# Designing a minibinder against Treponema PtsN

A histidine on a β-strand lies in the middle of this site, with hydrophobic side chains nearby and charged ones around the rim. It belongs to our target, the PTS IIA-like nitrogen-regulatory protein PtsN from Treponema.

Target sequence: MILGQVFDPKSVNISLESTDKDEVFEELVESLVAVQPGLNRAEALAAVQEREAKLSTGIGRGVAVPHGICSGVSGVKGAIGISRGGIEYDSLDKAPVRIIFMLLSGRDECEYHLQVIKRLAQILEDPSFVDIILSKTTPQDVYDTLVRFEDAVTAAV

Starting binder: SEEEEKLYLELFLTWSQIEMAIERHKEGRNVKEIKEVVESIFEERLKRNFKHLSEEIQKELEKLYEKFKKLAYKEIEELEEQ

A model of the two together, with the target as the first chain:
Amino acid sequence: MILGQVFDPKSVNISLESTDKDEVFEELVESLVAVQPGLNRAEALAAVQEREAKLSTGIGRGVAVPHGICSGVSGVKGAIGISRGGIEYDSLDKAPVRIIFMLLSGRDECEYHLQVIKRLAQILEDPSFVDIILSKTTPQDVYDTLVRFEDAVTAAV
Amino acid sequence: SEEEEKLYLELFLTWSQIEMAIERHKEGRNVKEIKEVVESIFEERLKRNFKHLSEEIQKELEKLYEKFKKLAYKEIEELEEQ
Repeated sequence: MILGQVFDPKSVNISLESTDKDEVFEELVESLVAVQPGLNRAEALAAVQEREAKLSTGIGRGVAVPHGICSGVSGVKGAIGISRGGIEYDSLDKAPVRIIFMLLSGRDECEYHLQVIKRLAQILEDPSFVDIILSKTTPQDVYDTLVRFEDAVTAAV
Repeated sequence: SEEEEKLYLELFLTWSQIEMAIERHKEGRNVKEIKEVVESIFEERLKRNFKHLSEEIQKELEKLYEKFKKLAYKEIEELEEQ
């Protein structure tokens, strides 16, 4: 179980107020700062923005995975944001984004960071995942759904 | 299309792998080794994952990989200057 340790219900925002990509990054960084006492807000935001500028992390099906490497993080920590109306994200498929998985990792955690990204990608191969996540009305249900989908892909080996 | 969705996911995974390889270099500062790893990642991904896609999409992927390669080498060169 990787994603259940990376994400936490306290860092799930089921009703993003943001309307564009930069606002989303600020809103989700605040979610992580609230539960990660060593995290530098400005460093985290800059890391995510710098990575995003190289290639959009909006990867289709209304999903984006903004991420960055910064100090003050032990392991990999994530936040989830949901905007049911969609956010203008400049995604690769040119469609709005509705679910954002933000990941931050420490500098010595590169292989773990990549494992997290690969696991999330496995879950996203299931076309039902996005619709099921969007149907949930509490942070705990979103978290539990993520964990349930991870269990399914690891059991299927 | 479903084919295009697979392309976007693969580009994301490839770039993520390159990002982590470059970040590991910042710790070890072995630029030559990192360039070889980056080139190997591009070769392996291009050859393995897209043989079943249309020629048009394969050409688009090759253009995007060349752009990614230039960006990756630029970051590596900036590390050499430090």

The 82-residue binder lays its first helix across that histidine, target H67, while its third helix meets target K54 and L55. All structures and outcomes here are computed, and none has been confirmed by experiment. Each mutant is compared with the baseline, the best design so far, and substitutions always refer to the binder.

## L9F/F12A/E19N/L71V

How does L9F/F12A/E19N/L71V affect this binder?

Result: It is predicted to fall far short of the baseline. The mutant cannot be placed reliably, so only the old contacts offer clues. Binder F12 rests against target T57, I59, V65, H67 and I117, a surface alanine is too small to cover. Binder E19 forms a salt bridge with target R51, which neutral asparagine cannot. Either loss could contribute.

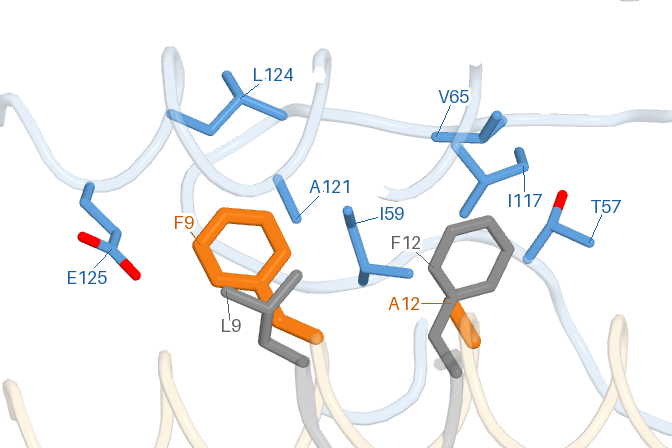
F12A and L9F near target I59, V65, I117 and A121, with old side chains gray, new ones orange and target residues blue. The close-ups each come from a single predicted structure, whose polar contacts are dashed; the text follows the consensus of the predictions, so the two can differ.

## W15F

Does W15F gain or lose affinity for the target?

Result: Neither; predicted affinity is about the same, and the baseline stays. The smaller ring keeps target L55 and adds R51 and K54. Meanwhile, binder E19 trades its bonds to target R51 and H67 for a salt bridge with K54, so gains and losses may cancel.

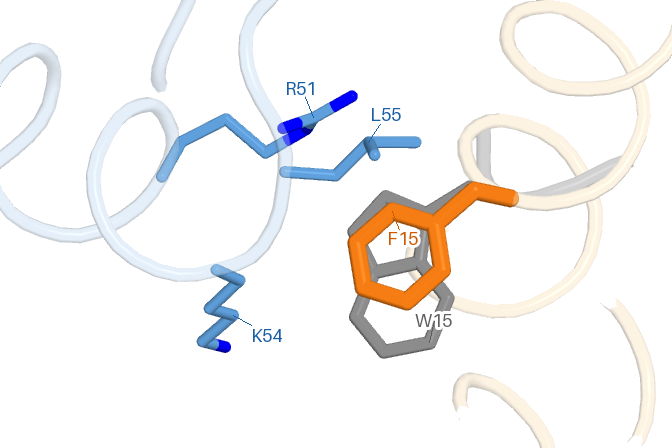
W15F beside target R51, K54 and L55.

## R24K/F68L/L71I/E75T

If we swap in R24K/F68L/L71I/E75T, does the binder hold on any differently?

Result: Yes, it is predicted to hold on better, and it becomes the baseline. Binder K24 keeps the salt bridge with target E111 but leaves C110. On the third helix, L68 still touches target L55, I71 sits more closely against target K54, and T75 replaces a salt bridge to that lysine with a hydrogen bond. A better fit around K54 may help, but no substitution can be credited alone.

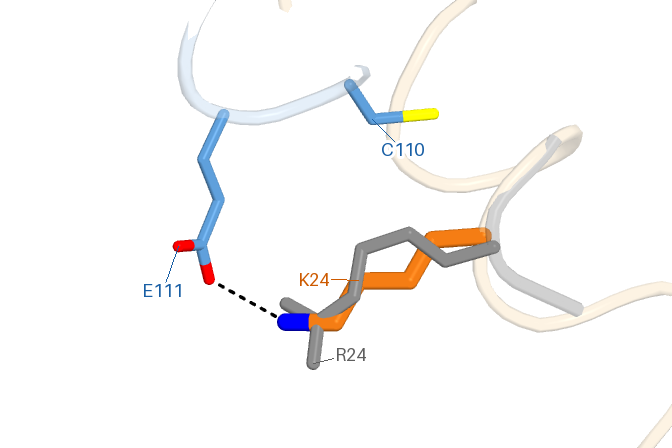
R24K beside target C110 and E111.

## E5W/Q17M/M20H/K24H

If we introduce E5W/Q17M/M20H/K24H, does binding go down?

Result: Yes, predicted binding drops. Binder W5 gives up a salt bridge with target R61 but reaches I59, G60 and L124, and M17 leans on target L114. Binder H20 hydrogen-bonds to target E111 while leaving I69 and H113, and H24 loses the salt bridge with E111. The losses at this end of the helix may outweigh the gains.

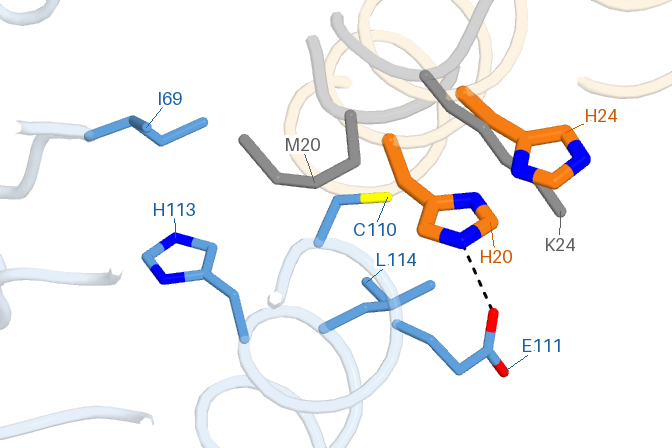
M20H and K24H near target I69, C110, E111 and H113.

## L13F/S16K/E19R/I71K

What happens to affinity with L13F/S16K/E19R/I71K?

Result: Predicted affinity falls sharply, and no reliable bound structure emerges. In the baseline, binder E19 pairs with target R51 and I71 lies against target K54. Putting positive charges at both positions, and another at 16, plausibly repels this basic patch.

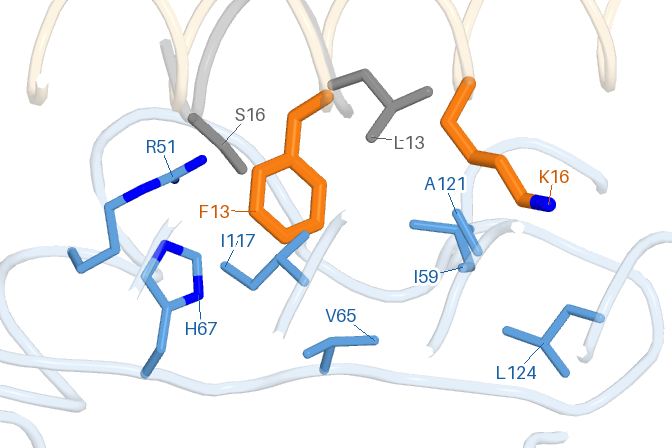
L13F and S16K near target R51, H67, I117 and A121.

## E5D/F12I/L13W/I71M

How does E5D/F12I/L13W/I71M fare against the target?

Result: It fares far worse in the prediction. Binder I12 keeps target T57 and I59 but misses V65, H67 and I117, and the shorter D5 loses the salt bridge with target R61. Binder W13 shifts from target A121 to L114, I117 and K118, while M71 stays on K54. Uncovering the middle of the site is a likely cost.

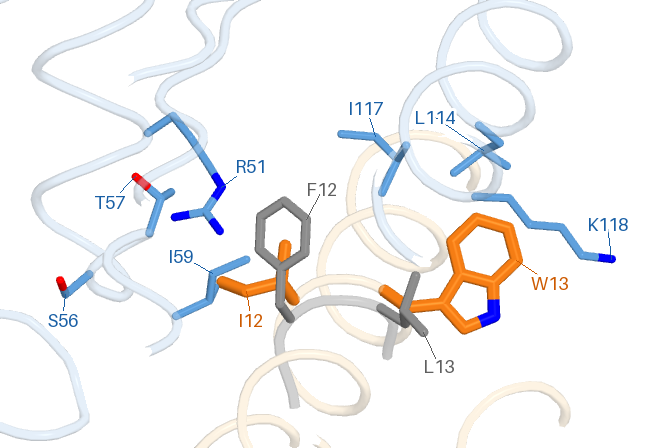
F12I and L13W near target T57, I59, L114, I117 and K118.

## E5F

How does E5F alone compare with the baseline?

Result: It probably outperforms the baseline, and it is carried forward. The glutamate paired with target R61; the ring lies against R61 and also covers I59, G60 and L124. Binder Y8 gains a hydrogen bond to the backbone of target L92. Burying nonpolar surface seems worth more here than the salt bridge. Tryptophan reached the same residues earlier, so its companion substitutions may have masked a benefit.

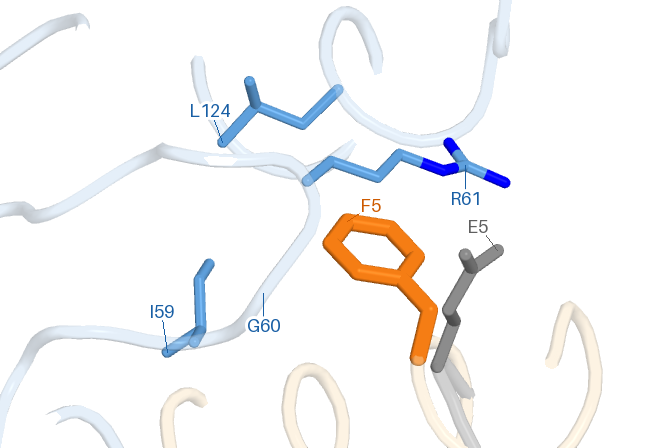
E5F beside target I59, G60, R61 and L124.

## Y8V/Q17W/E19Y/M20N

Is affinity gained or lost with Y8V/Q17W/E19Y/M20N?

Result: It is predicted to lose a great deal. Binder V8 loses target D93 and the hydrogen bond to L92, while W17 stays on target L114. Binder Y19 bonds to the backbone of target I69 but sacrifices the salt bridge with R51. Polar N20 leaves target I69 and H113. The damage may be spread along the helix.

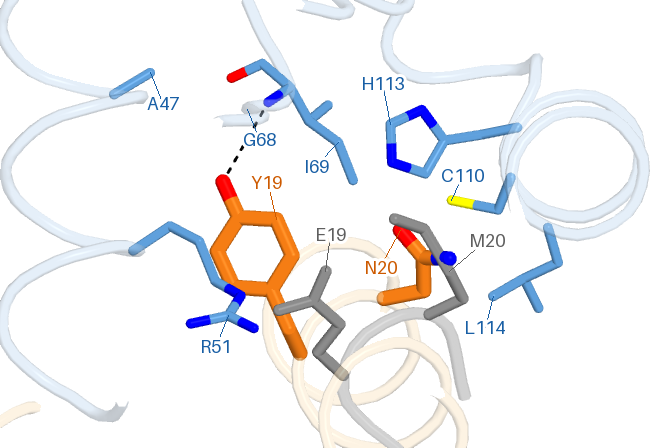
E19Y and M20N near target R51, I69, C110 and H113.

## L9Y/Q17M/E23N/K26R

Does L9Y/Q17M/E23N/K26R change the binder's hold?

Result: Yes, its predicted hold weakens. Binder Y9 adds hydrogen bonds to target E125 and the A121 backbone, and M17 stays on L114. Binder N23 loses target C110, while R26 no longer sits close to the like-charged R107. These largely favorable-looking changes do not readily explain the result.

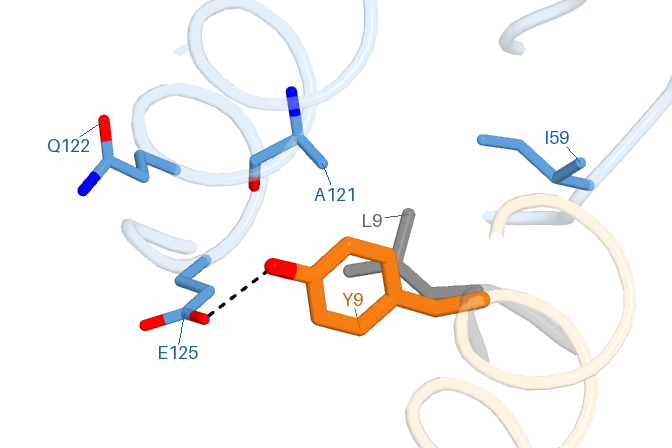
L9Y near target A121 and E125.

## S16E

Does binding go down with S16E?

Result: Yes, it is expected to drop. The serine simply touches target I117, whereas the glutamate adds a salt bridge with R51 and hydrogen bonds to H67 and H113. However, binder E19 loses its own bond to H67, and L13 and Q17 lose target K118 and L114. Shedding water from a charge and disturbing its neighbors may cost more than the new bonds repay.

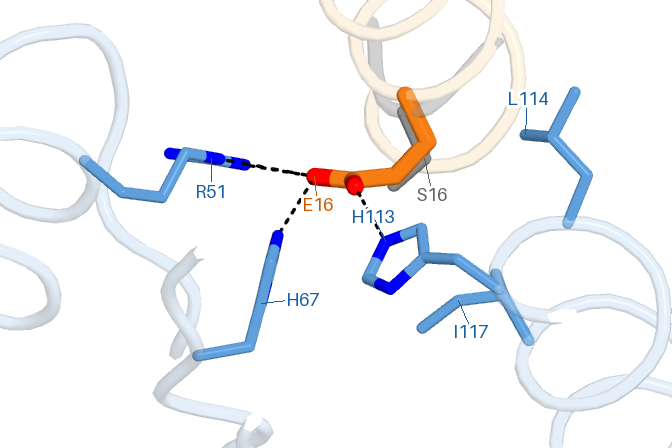
S16E among target R51, H67, H113 and I117.

## L11Q/Q17R/M20L/K26R

Where does L11Q/Q17R/M20L/K26R take affinity?

Result: Predicted affinity falls. Binder Q11 moves against target L55, L20 keeps the methionine's partners and adds L114, and R26 has no stable partner. Binder R17 brings a positive charge near target K118, and F12 loses target T57. Either of those last two changes could account for the decline.

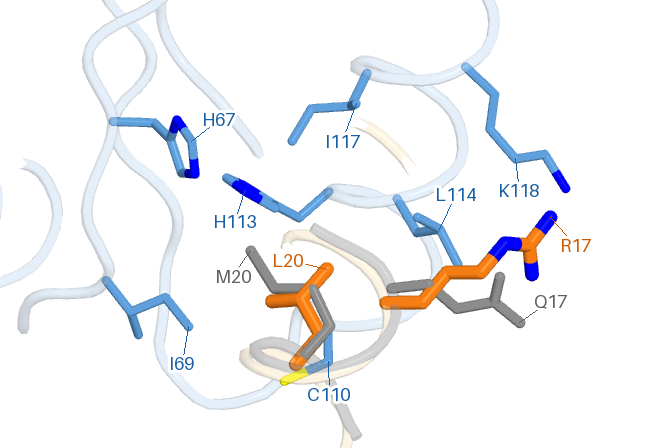
M20L and Q17R near target I69, H113, L114 and K118.

## W15F

How does W15F fare on the present baseline?

Result: It is predicted to fare about equally and is not kept. Both rings now touch target R51, K54 and L55, suggesting that tryptophan's extra bulk adds little.

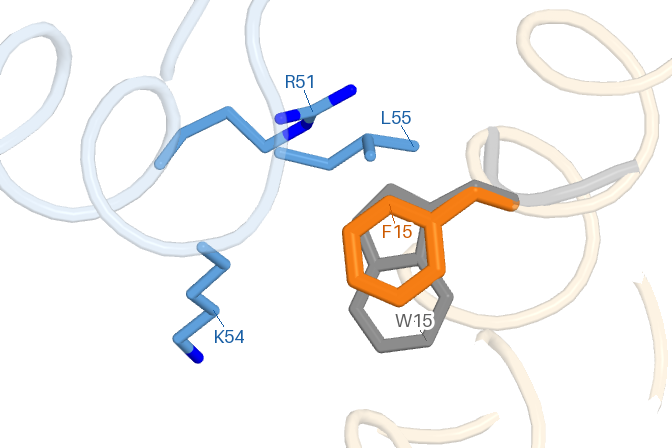
W15F next to target R51, K54 and L55.

## L9F/F12Y/Q17G/K26I

What effect does L9F/F12Y/Q17G/K26I have on the binder?

Result: It probably underperforms the baseline by a wide margin. Binder Y12 keeps the phenylalanine's partners and hydrogen-bonds to target H67 and the V65 backbone. Binder F9 exchanges target E125 for I59 and L124, G17 nearly loses L114, and I26 has no lasting contact. Binder L13 also slips off target K118 and A121. Burying a hydroxyl may be costly, and glycine tends to destabilize helices, but the causes cannot be separated.

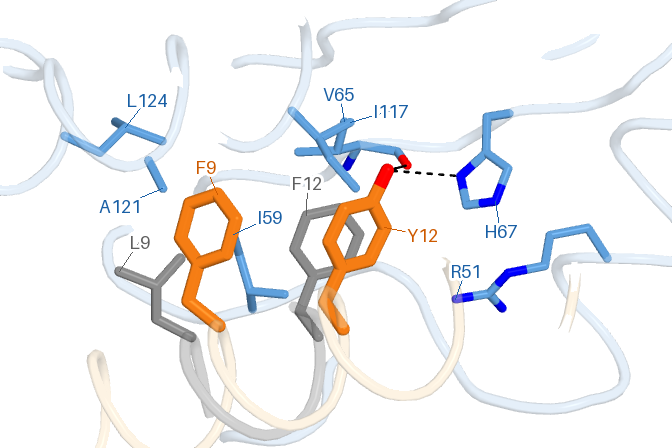
F12Y and L9F near target I59, V65, H67 and A121.

## S16E/E19L/K24I/E44R

Does S16E/E19L/K24I/E44R gain or lose affinity?

Result: It loses predicted affinity. Binder E16 takes over the bonds to target R51 and H67, while L19 merely rests against R51 and K54. Binder I24 touches target C110 but cannot pair with E111, and R44 stays off the interface. In this combination, moving the acid to position 16 apparently fails to replace E19.

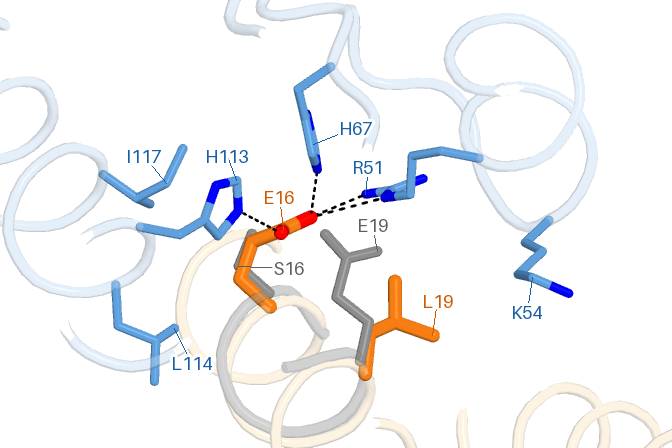
S16E and E19L near target R51, K54, H67 and H113.

## L11V/W15F/E39D/F42L

With L11V/W15F/E39D/F42L swapped in, does the binder hold on differently?

Result: Yes, it holds on better in the prediction and becomes the baseline. Binder V11 only grazes target L55, as leucine did, and F15 keeps the tryptophan's partners. D39 and L42, on the binder's second helix, have no consistent target contact, and binder L68 loses target L55. The contacts do not explain the gain. Since W15F alone was neutral, the other substitutions probably contribute, perhaps through the binder's own packing.

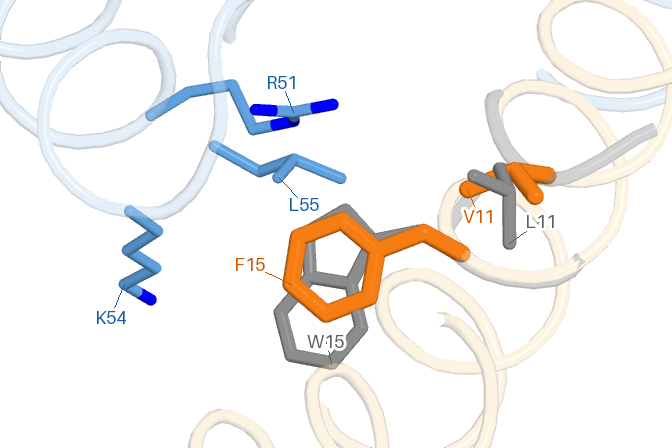
W15F and L11V near target R51, K54 and L55.

## S16E

If we introduce S16E into this baseline, does binding go down?

Result: Yes, predicted binding drops, and the serine stays. Binder E16 again bonds to target R51, H67 and H113. This time binder E19 abandons R51 for target K54, and Q17 again loses L114. The two glutamates appear to compete for the same partners.

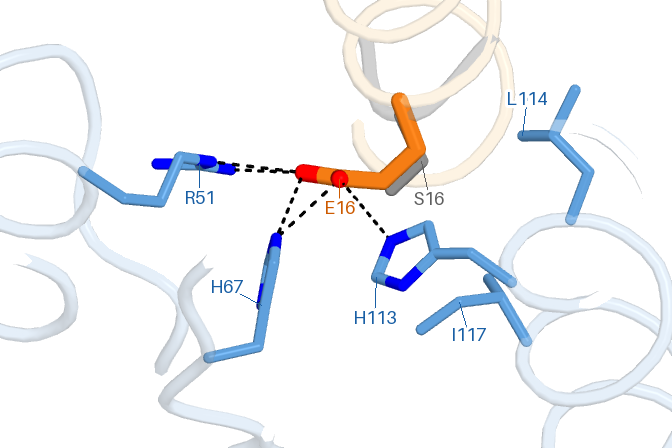
S16E beside target R51, H67, H113 and I117.

## What this target wants

The best design comes from the L11V/W15F/E39D/F42L mutant and carries E5F/L11V/W15F/R24K/E39D/F42L/F68L/L71I/E75T relative to the start. Its modelled interface is confident, and it is predicted to bind far better than the starting binder.

Final binder: SEEEFKLYLEVFLTFSQIEMAIEKHKEGRNVKEIKEVVDSILEERLKRNFKHLSEEIQKELEKLYEKLKKIAYKTIEELEEQ

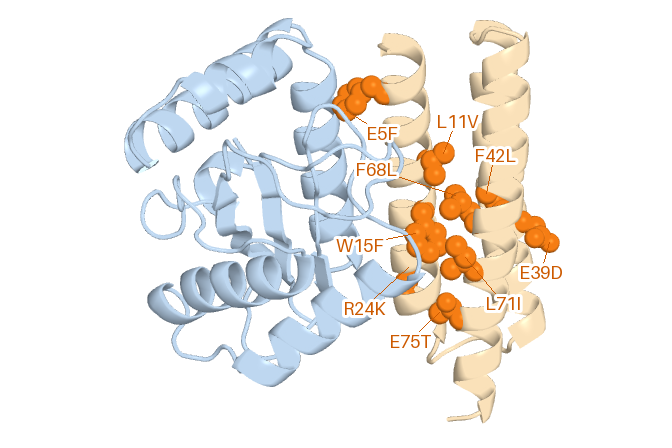
The final complex, with the target pale blue, the binder pale orange and side chains that differ from the start shown as orange spheres.

The predictions favor a largely hydrophobic face on the binder's first helix. F5 covers target I59, G60, R61 and L124, and is the only gain traced to a single substitution. Y8 reaches the target's L92 loop, F12 covers the center around V65 and H67, L9 and L13 meet A121, and M20 lies against I69, C110 and H113. Position 15 accepts phenylalanine or tryptophan beside target L55, and I71 on the third helix rests against target K54.

Around this face, the predictions favor complementary charges: binder E2 with target R61, E19 with R51, and K24 with E111. Every mutant replacing binder F12, E19 or M20 fares worse, though always with other substitutions present.

They also favor keeping a small, neutral serine at binder position 16, where glutamate repeatedly lowers predicted binding despite its extra bonds. With less certainty, they argue against positive charges facing target R51, K54 or K118, and against glycine within the binding helix.